User: The target is a bacterial (S)-ureidoglycine aminohydrolase cupin domain-containing protein.

Target sequence: MAISVTSACPQSTINELGIRQWPIWTCEASTFPWTYAEQETCLLLEGEVTVKPEGGKPVRFGAGDLVVFPAGMSCIWEVHQAVRKHYRFG

Starting minibinder: NALERLKEILKKFKKGEYLKYQSEAIELAYEVAANLNISEEDVEELADEFNRVIGGSQVAYVLREKWKEAHQ

This is the structural model for those sequences.
């Protein structure tokens, strides 16, 4: 499975999924590993990020994007500008 | 003891060796949060220590979230 990015996520999608009620995660510019036991769906409110999956091509995304990270993926996050996002696992 | 090992790994993280120990640290964080009688104060302090080394620390995230799940 690959990282999915919906650029400039439509407002209707945000409303249908109830994304504004999901918890918020923030992160300053930094580089760190993440291993996904579960799928994560997130909507970036602020930030600029590159994520490089192990064995895959880097994916870049930013504010306004809806991003889905598949379960079972290990990756490196490179946060270029501080992130504020809604997120949900599962 | 999972807590002692996780604290040892924190020292490795402080030296920049987080990629090598990340998977083990995540497994230990689950165990610490779920299987040990650690207080909320102690889990928050440990999570804060990981966040001070790595702003987006998955270890810190797991510690906080799994503690809440195990103790609600």
């Amino acid at each position: 499975m690959a990282i999915s990015v919906t650029s400039a996520c439509p407002q209707s999608t945000i409303n249908e999924l109830g994304i504004r009620q999901w918890p918020i995660w923030t992160c300053e510019a930094s580089t760190f590993p993440w291993t996904y036991a579960e799928q994560e769906t997130c909507l970036l409110l602020e930030g600029e990020v590159t994520v490089k999956p192990e064995g895959g091509k880097p994916v870049r995304f930013g504010a306004g994007d809806l991003v889905v990270f598949p379960a079972g993926m290990s990756c490196i996050w490179e946060v270029h500008q501080a992130v504020r996002k809604h997120y949900r696992f599962g | 003891n999972a807590l002692e090992r996780l604290k040892e790994i924190l020292k490795k993280f402080k030296k920049g060796e987080y990629l090598k120990y990340q998977s083990e640290a995540i497994e230990l964080a689950y165990e610490v949060a779920a299987n040990l009688n650690i207080s909320e104060e102690d889990v928050e302090e440990l999570a804060d220590e990981f966040n001070r080394v790595i702003g987006g620390s998955q270890v810190a995230y797991v510690l906080r979230e799994k503690w809440k799940e195990a103790h609600q």

Model: Every structure and binding effect here is a computer prediction, not a measurement.

User: What does L19K+Y61R do? The binder's L19, in helix 2, rests on target P33, and its Y61, in helix 4, lies against target W34, Y87 and F89.

Model: Predicted binding is much weaker, with no reliable pose. Positive charges probably suit these largely nonpolar rings poorly, though the two effects can't be separated.

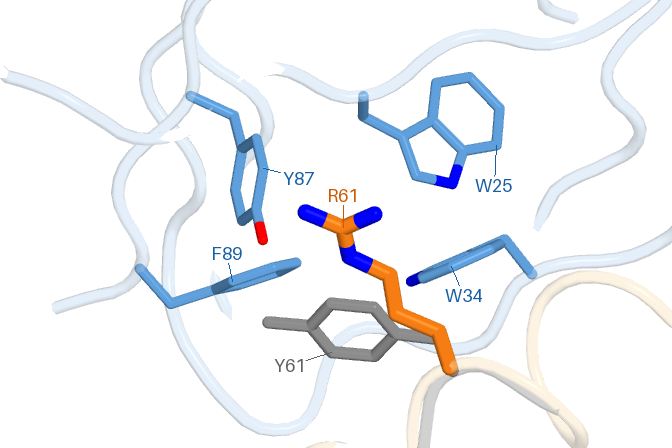
Y61R overlaid on the earlier pose, with the old side chain gray, the new one orange, and target W25, W34, Y87 and F89 blue. The close-ups each come from a single predicted structure, whose polar contacts are dashed; the text counts only contacts that most of the models share.

User: And L19Q+Q58E? L19 touches target P33, while Q58, in helix 4, meets target W34 and hydrogen-bonds to the T35 backbone.

Model: This mutant is far less likely to bind, by the model, and its placement is uncertain. Both edits add polarity, which may cost nonpolar contact.

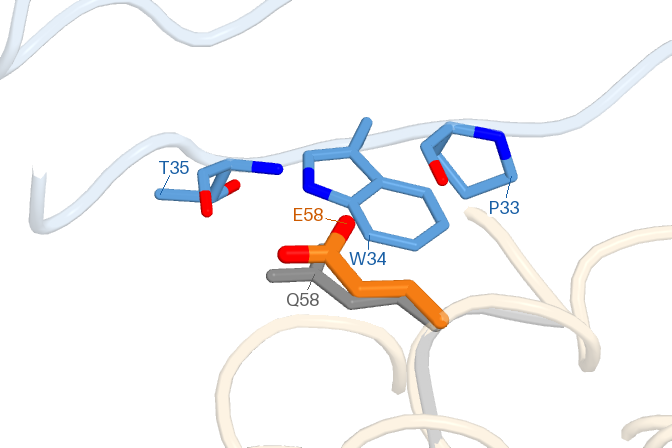
Q58E overlaid on the earlier pose, beside target P33, W34 and T35.

User: What about Q58Y, at that same contact with target W34 and T35?

Model: It is a much poorer predicted binder, without a clear docking position. A bulky ring probably can't reproduce glutamine's fit against the backbone.

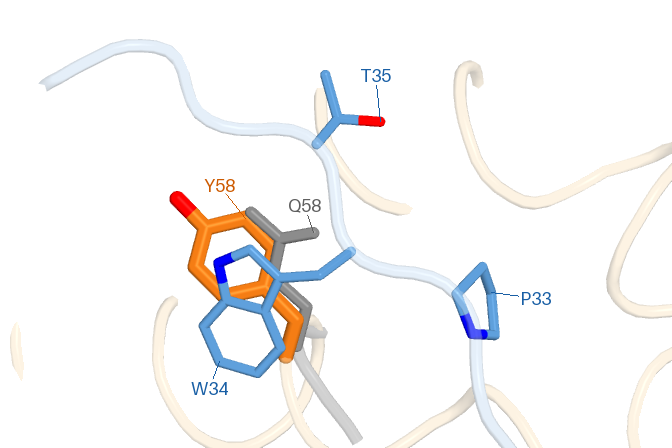
Q58Y overlaid on the earlier pose, near target P33, W34 and T35.

User: And Q58E alone there?

Model: Predicted binding is weaker, and the pose is uncertain. Glutamate keeps glutamine's shape but is charged and can't donate a hydrogen bond, which may explain the loss. The larger drop with L19Q+Q58E suggests that L19Q does harm too.

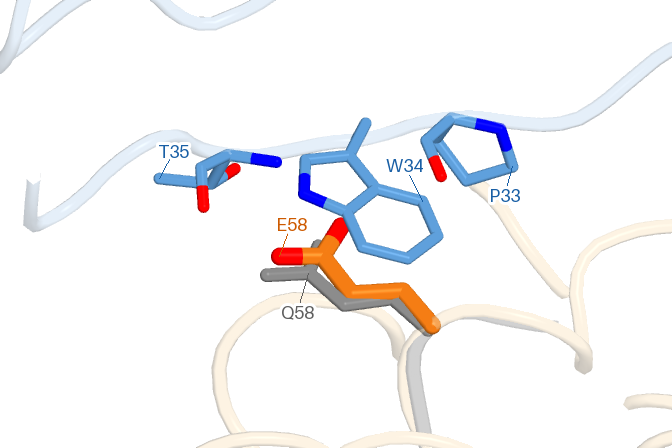
Q58E on the earlier pose, with target P33, W34 and T35.

User: How does L19M+Q22F fare? Both helix 2 residues touch target P33, and Q22 hydrogen-bonds to its backbone.

Model: Predicted binding is about the same, so the starting design stays. Both still touch P33, while M19 reaches target I76 and F22 target W34. The added packing may offset the lost hydrogen bond.

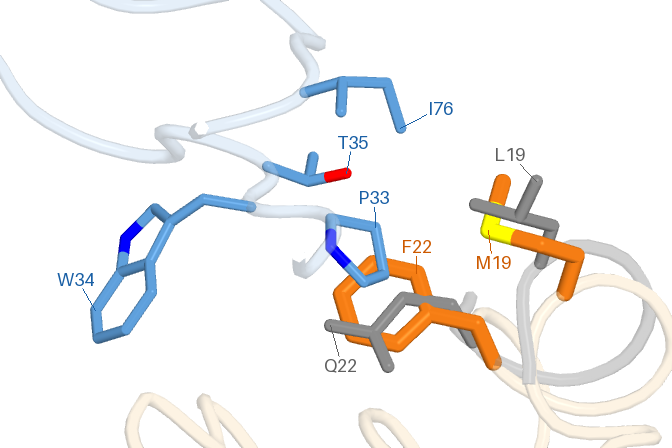
L19M+Q22F with target P33, W34, T35 and I76.

User: What about G56D+Y61R? Loop residue G56 grazes target W25, C27, S30, F32 and W34, and Y61 lies on target W34, Y87 and F89.

Model: The pair is predicted to destabilize the complex greatly, leaving no dependable pose. Charge beside aromatic rings is a plausible cause, but neither edit is isolated.

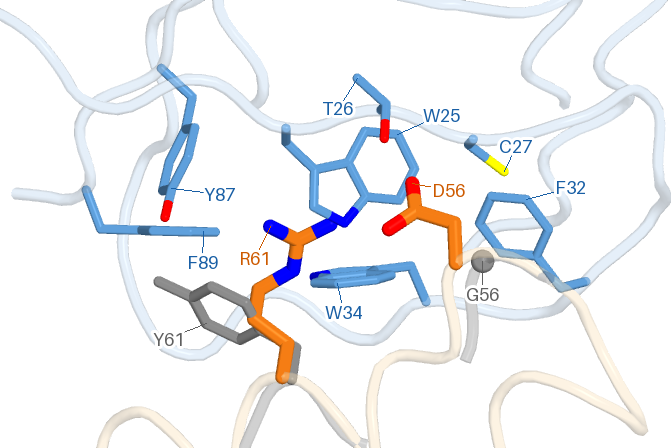
G56D+Y61R overlaid on the earlier pose, near target W25, F32, W34, Y87 and F89.

User: And E41K, at a helix 3 position with no lasting target contact?

Model: Predicted binding is essentially unchanged. K41 doesn't engage the target either, which probably explains why reversing the charge matters little.

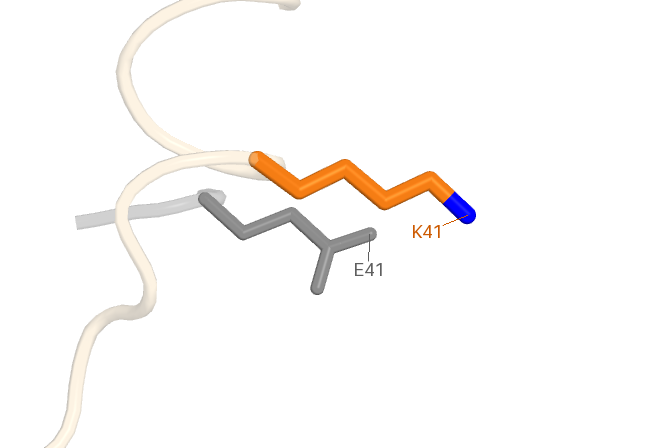
E41K, with no target residue close enough to draw.

User: What does Q22F do alone, replacing the glutamine that bonds to target P33?

Model: The mutant is about as likely to bind, by the model, and isn't kept. F22 lies against target P33 and W34, apparently an even trade for the hydrogen bond. This suggests L19M is roughly neutral too.

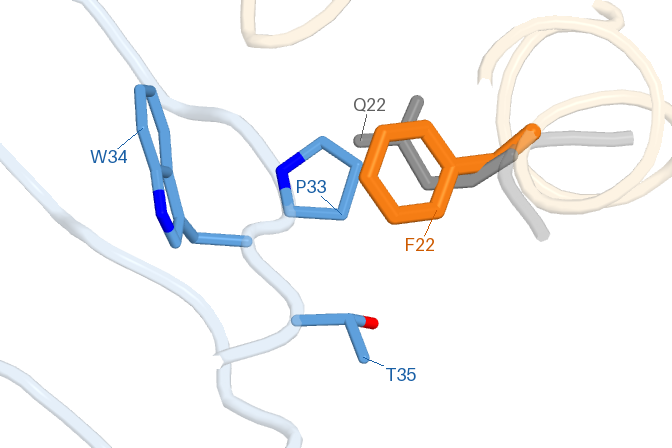
Q22F with target P33, W34 and T35.

User: And Q22H, at the same contact with target P33?

Model: It is a better predicted binder and becomes the best design so far. H22 stays against P33 but loses the backbone hydrogen bond, so the contacts don't explain the gain.

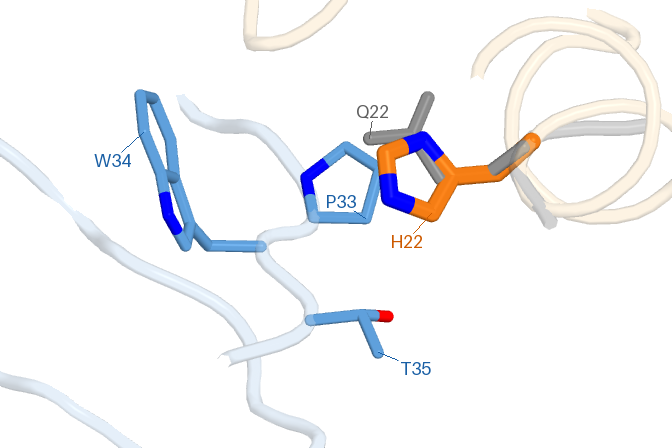
Q22H with target P33, W34 and T35.

User: On that design, what does Y61W+V62I do? Y61 sits on target W34, Y87 and F89, while its neighbor V62 has no consistent target contact.

Model: The pair is predicted to stabilize the complex, and both edits carry forward. W61 keeps those aromatic partners and hydrogen-bonds to Y87, while binder H22 gains a hydrogen bond to target T35. I62 still doesn't engage the target. The larger ring plausibly covers the patch better, though I62 could help indirectly.

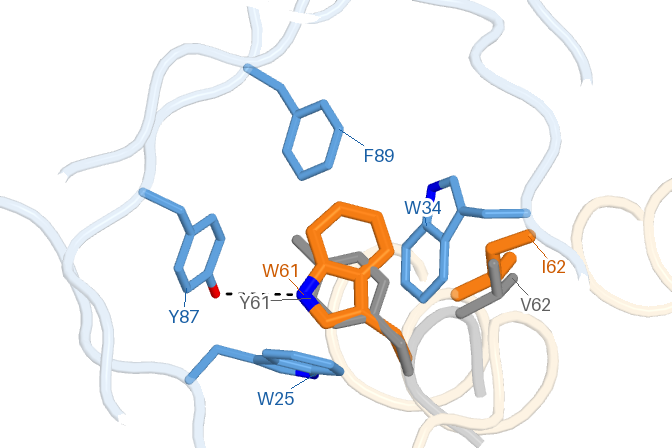
Y61W+V62I with target W25, W34, Y87 and F89.

User: What about E27A, in helix 2, where the glutamate has no regular target partner?

Model: Predicted binding is comparable to that of the best design so far, which stays. A27 also lacks a partner, so this side chain seems dispensable.

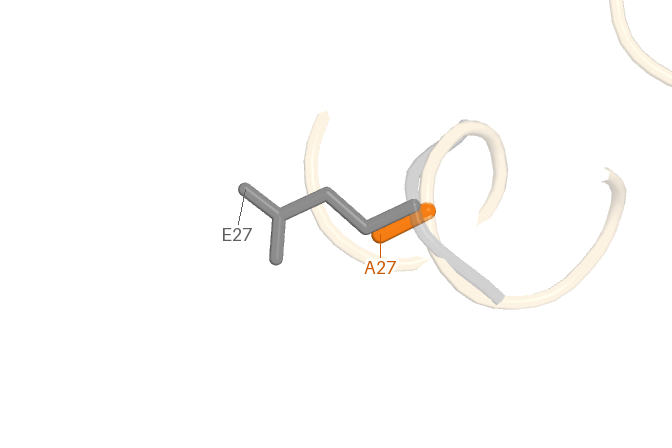
E27A, with no target residue near enough to show.

User: And L19A+E65I? L19 rests on target P33, and E65, in helix 4, brushes target Y87.

Model: Predicted binding is far weaker. A19 loses hold of P33, I65 only brushes Y87, and binder H22 loses its bond to target T35. Shortening the leucine is the likelier cause, though E65I may contribute.

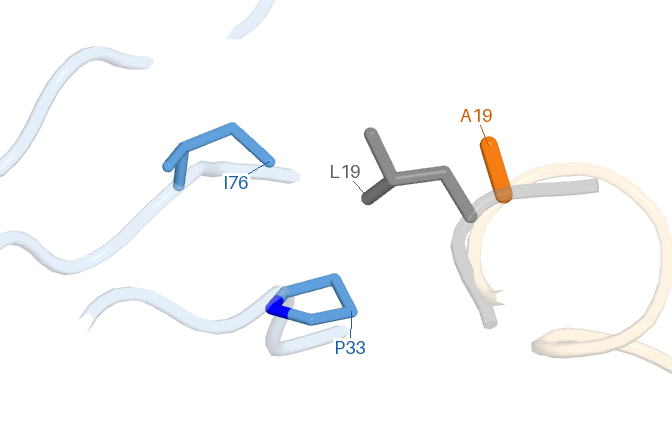
L19A with target P33 and I76.

User: How about Y18E+Q58G? Y18, in helix 2, leans on target P33, and Q58 engages target W34 and T35.

Model: By the model, this mutant is much less likely to bind, and no convincing pose emerges. Putting a charge beside proline and removing the glutamine side chain could each be costly.

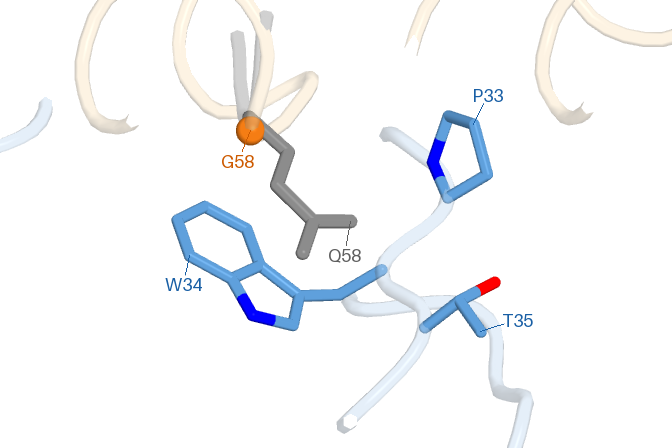
Q58G overlaid on the earlier pose, beside target P33, W34 and T35.

User: What does Q58W do at that contact with target W34 and T35?

Model: It is predicted to destabilize the complex severely, and the binder can't be placed reliably. As with tyrosine, a large ring seems unable to replace the slim amide.

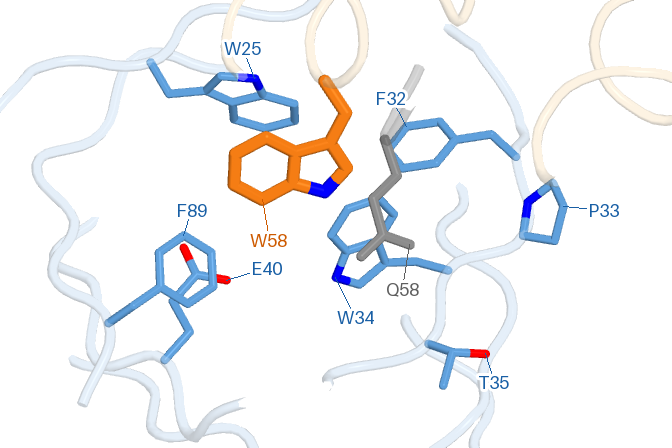
Q58W with target residues including F32, P33, W34 and T35.

User: And H22W+G56A? H22 touches target P33 and bonds to T35, while G56 skims the target around W25, F32 and W34.

Model: This is a far poorer predicted binder, with no trustworthy pose. Both edits add bulk, so crowding at either site is possible, and the loop may need glycine's backbone freedom.

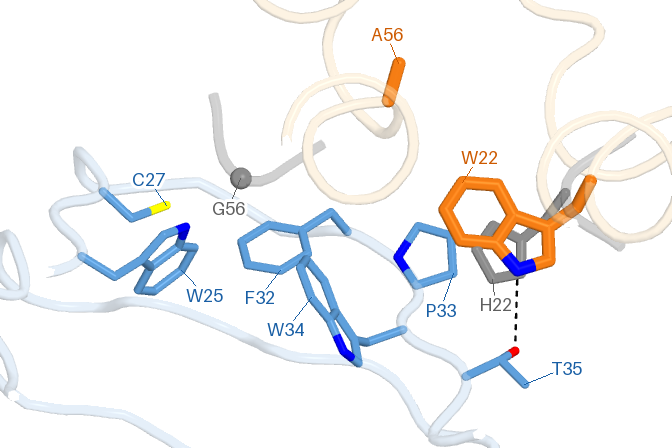
H22W+G56A with target W25, C27, F32, P33, W34 and T35.

User: What about Y18L+G55P? Y18 lies on target P33, and loop residue G55 only grazes target C27 and S30.

Model: Predicted binding is stronger, making this the best design so far. L18 keeps the P33 contact, and P55 settles against S30. Leucine seems sufficient for nonpolar packing and proline may stiffen the loop, but neither can be credited alone.

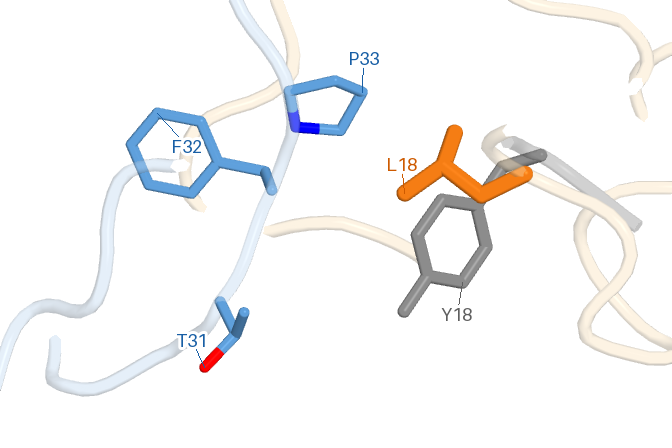
Y18L with target T31, F32 and P33.

User: And L18K+P55D, changing those contacts with target P33 and S30?

Model: The mutant is a much poorer predicted binder. K18 leaves P33 and hydrogen-bonds to the target's T31 backbone. D55 meets target C27 and E28 and bonds to the E28 backbone, but sits near that residue's negative charge. Lost packing and repulsion probably outweigh the new bonds, including a salt bridge from binder K66 to target E38.

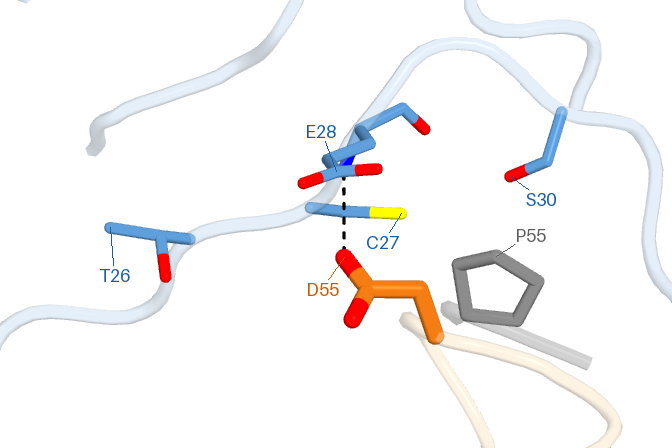
P55D with target T26, C27, E28 and S30.

User: Which design is best overall?

Model: The one carrying Y18L+Q22H+G55P+Y61W+V62I, a far better predicted binder than the starting design, with a confidently modelled interface.

Final sequence: NALERLKEILKKFKKGELLKYHSEAIELAYEVAANLNISEEDVEELADEFNRVIPGSQVAWILREKWKEAHQ

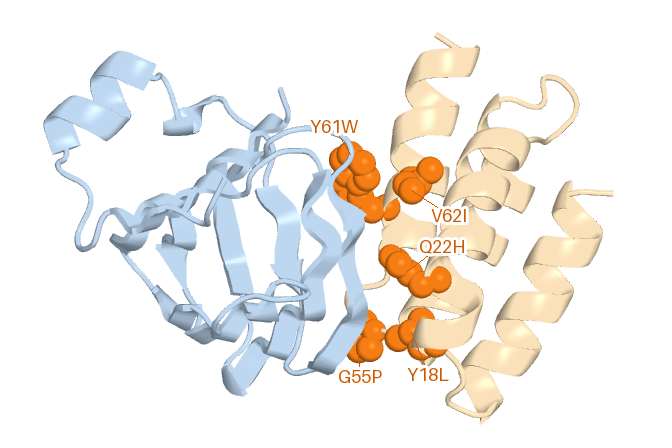
The final complex, with the target pale blue, the binder pale orange and side chains that differ from the start as orange spheres.

User: What does this target want from a binder?

Model: The predictions favor nonpolar packing along the target's F32, P33 and W34 strand, supported by hydrogen bonds to T35. On the binder, that means leucines at 18 and 19 and histidine at 22 around target P33, with methionine apparently tolerated at 19. In the loop, they favor I54 on target F32 and P55 on target S30, with glycine retained at 56.

In helix 4, they favor glutamine at 58, against target W34 and the T35 backbone, where glutamate, tyrosine and tryptophan each weaken predicted binding. At 61 they favor a large aromatic against target W34, Y87 and F89, best seen as tryptophan alongside I62.

They disfavor charges at binder positions 18, 19, 55, 56 and 61, a small or polar residue at 19, and added bulk at 22 and 56 together, although all of that evidence comes from paired edits.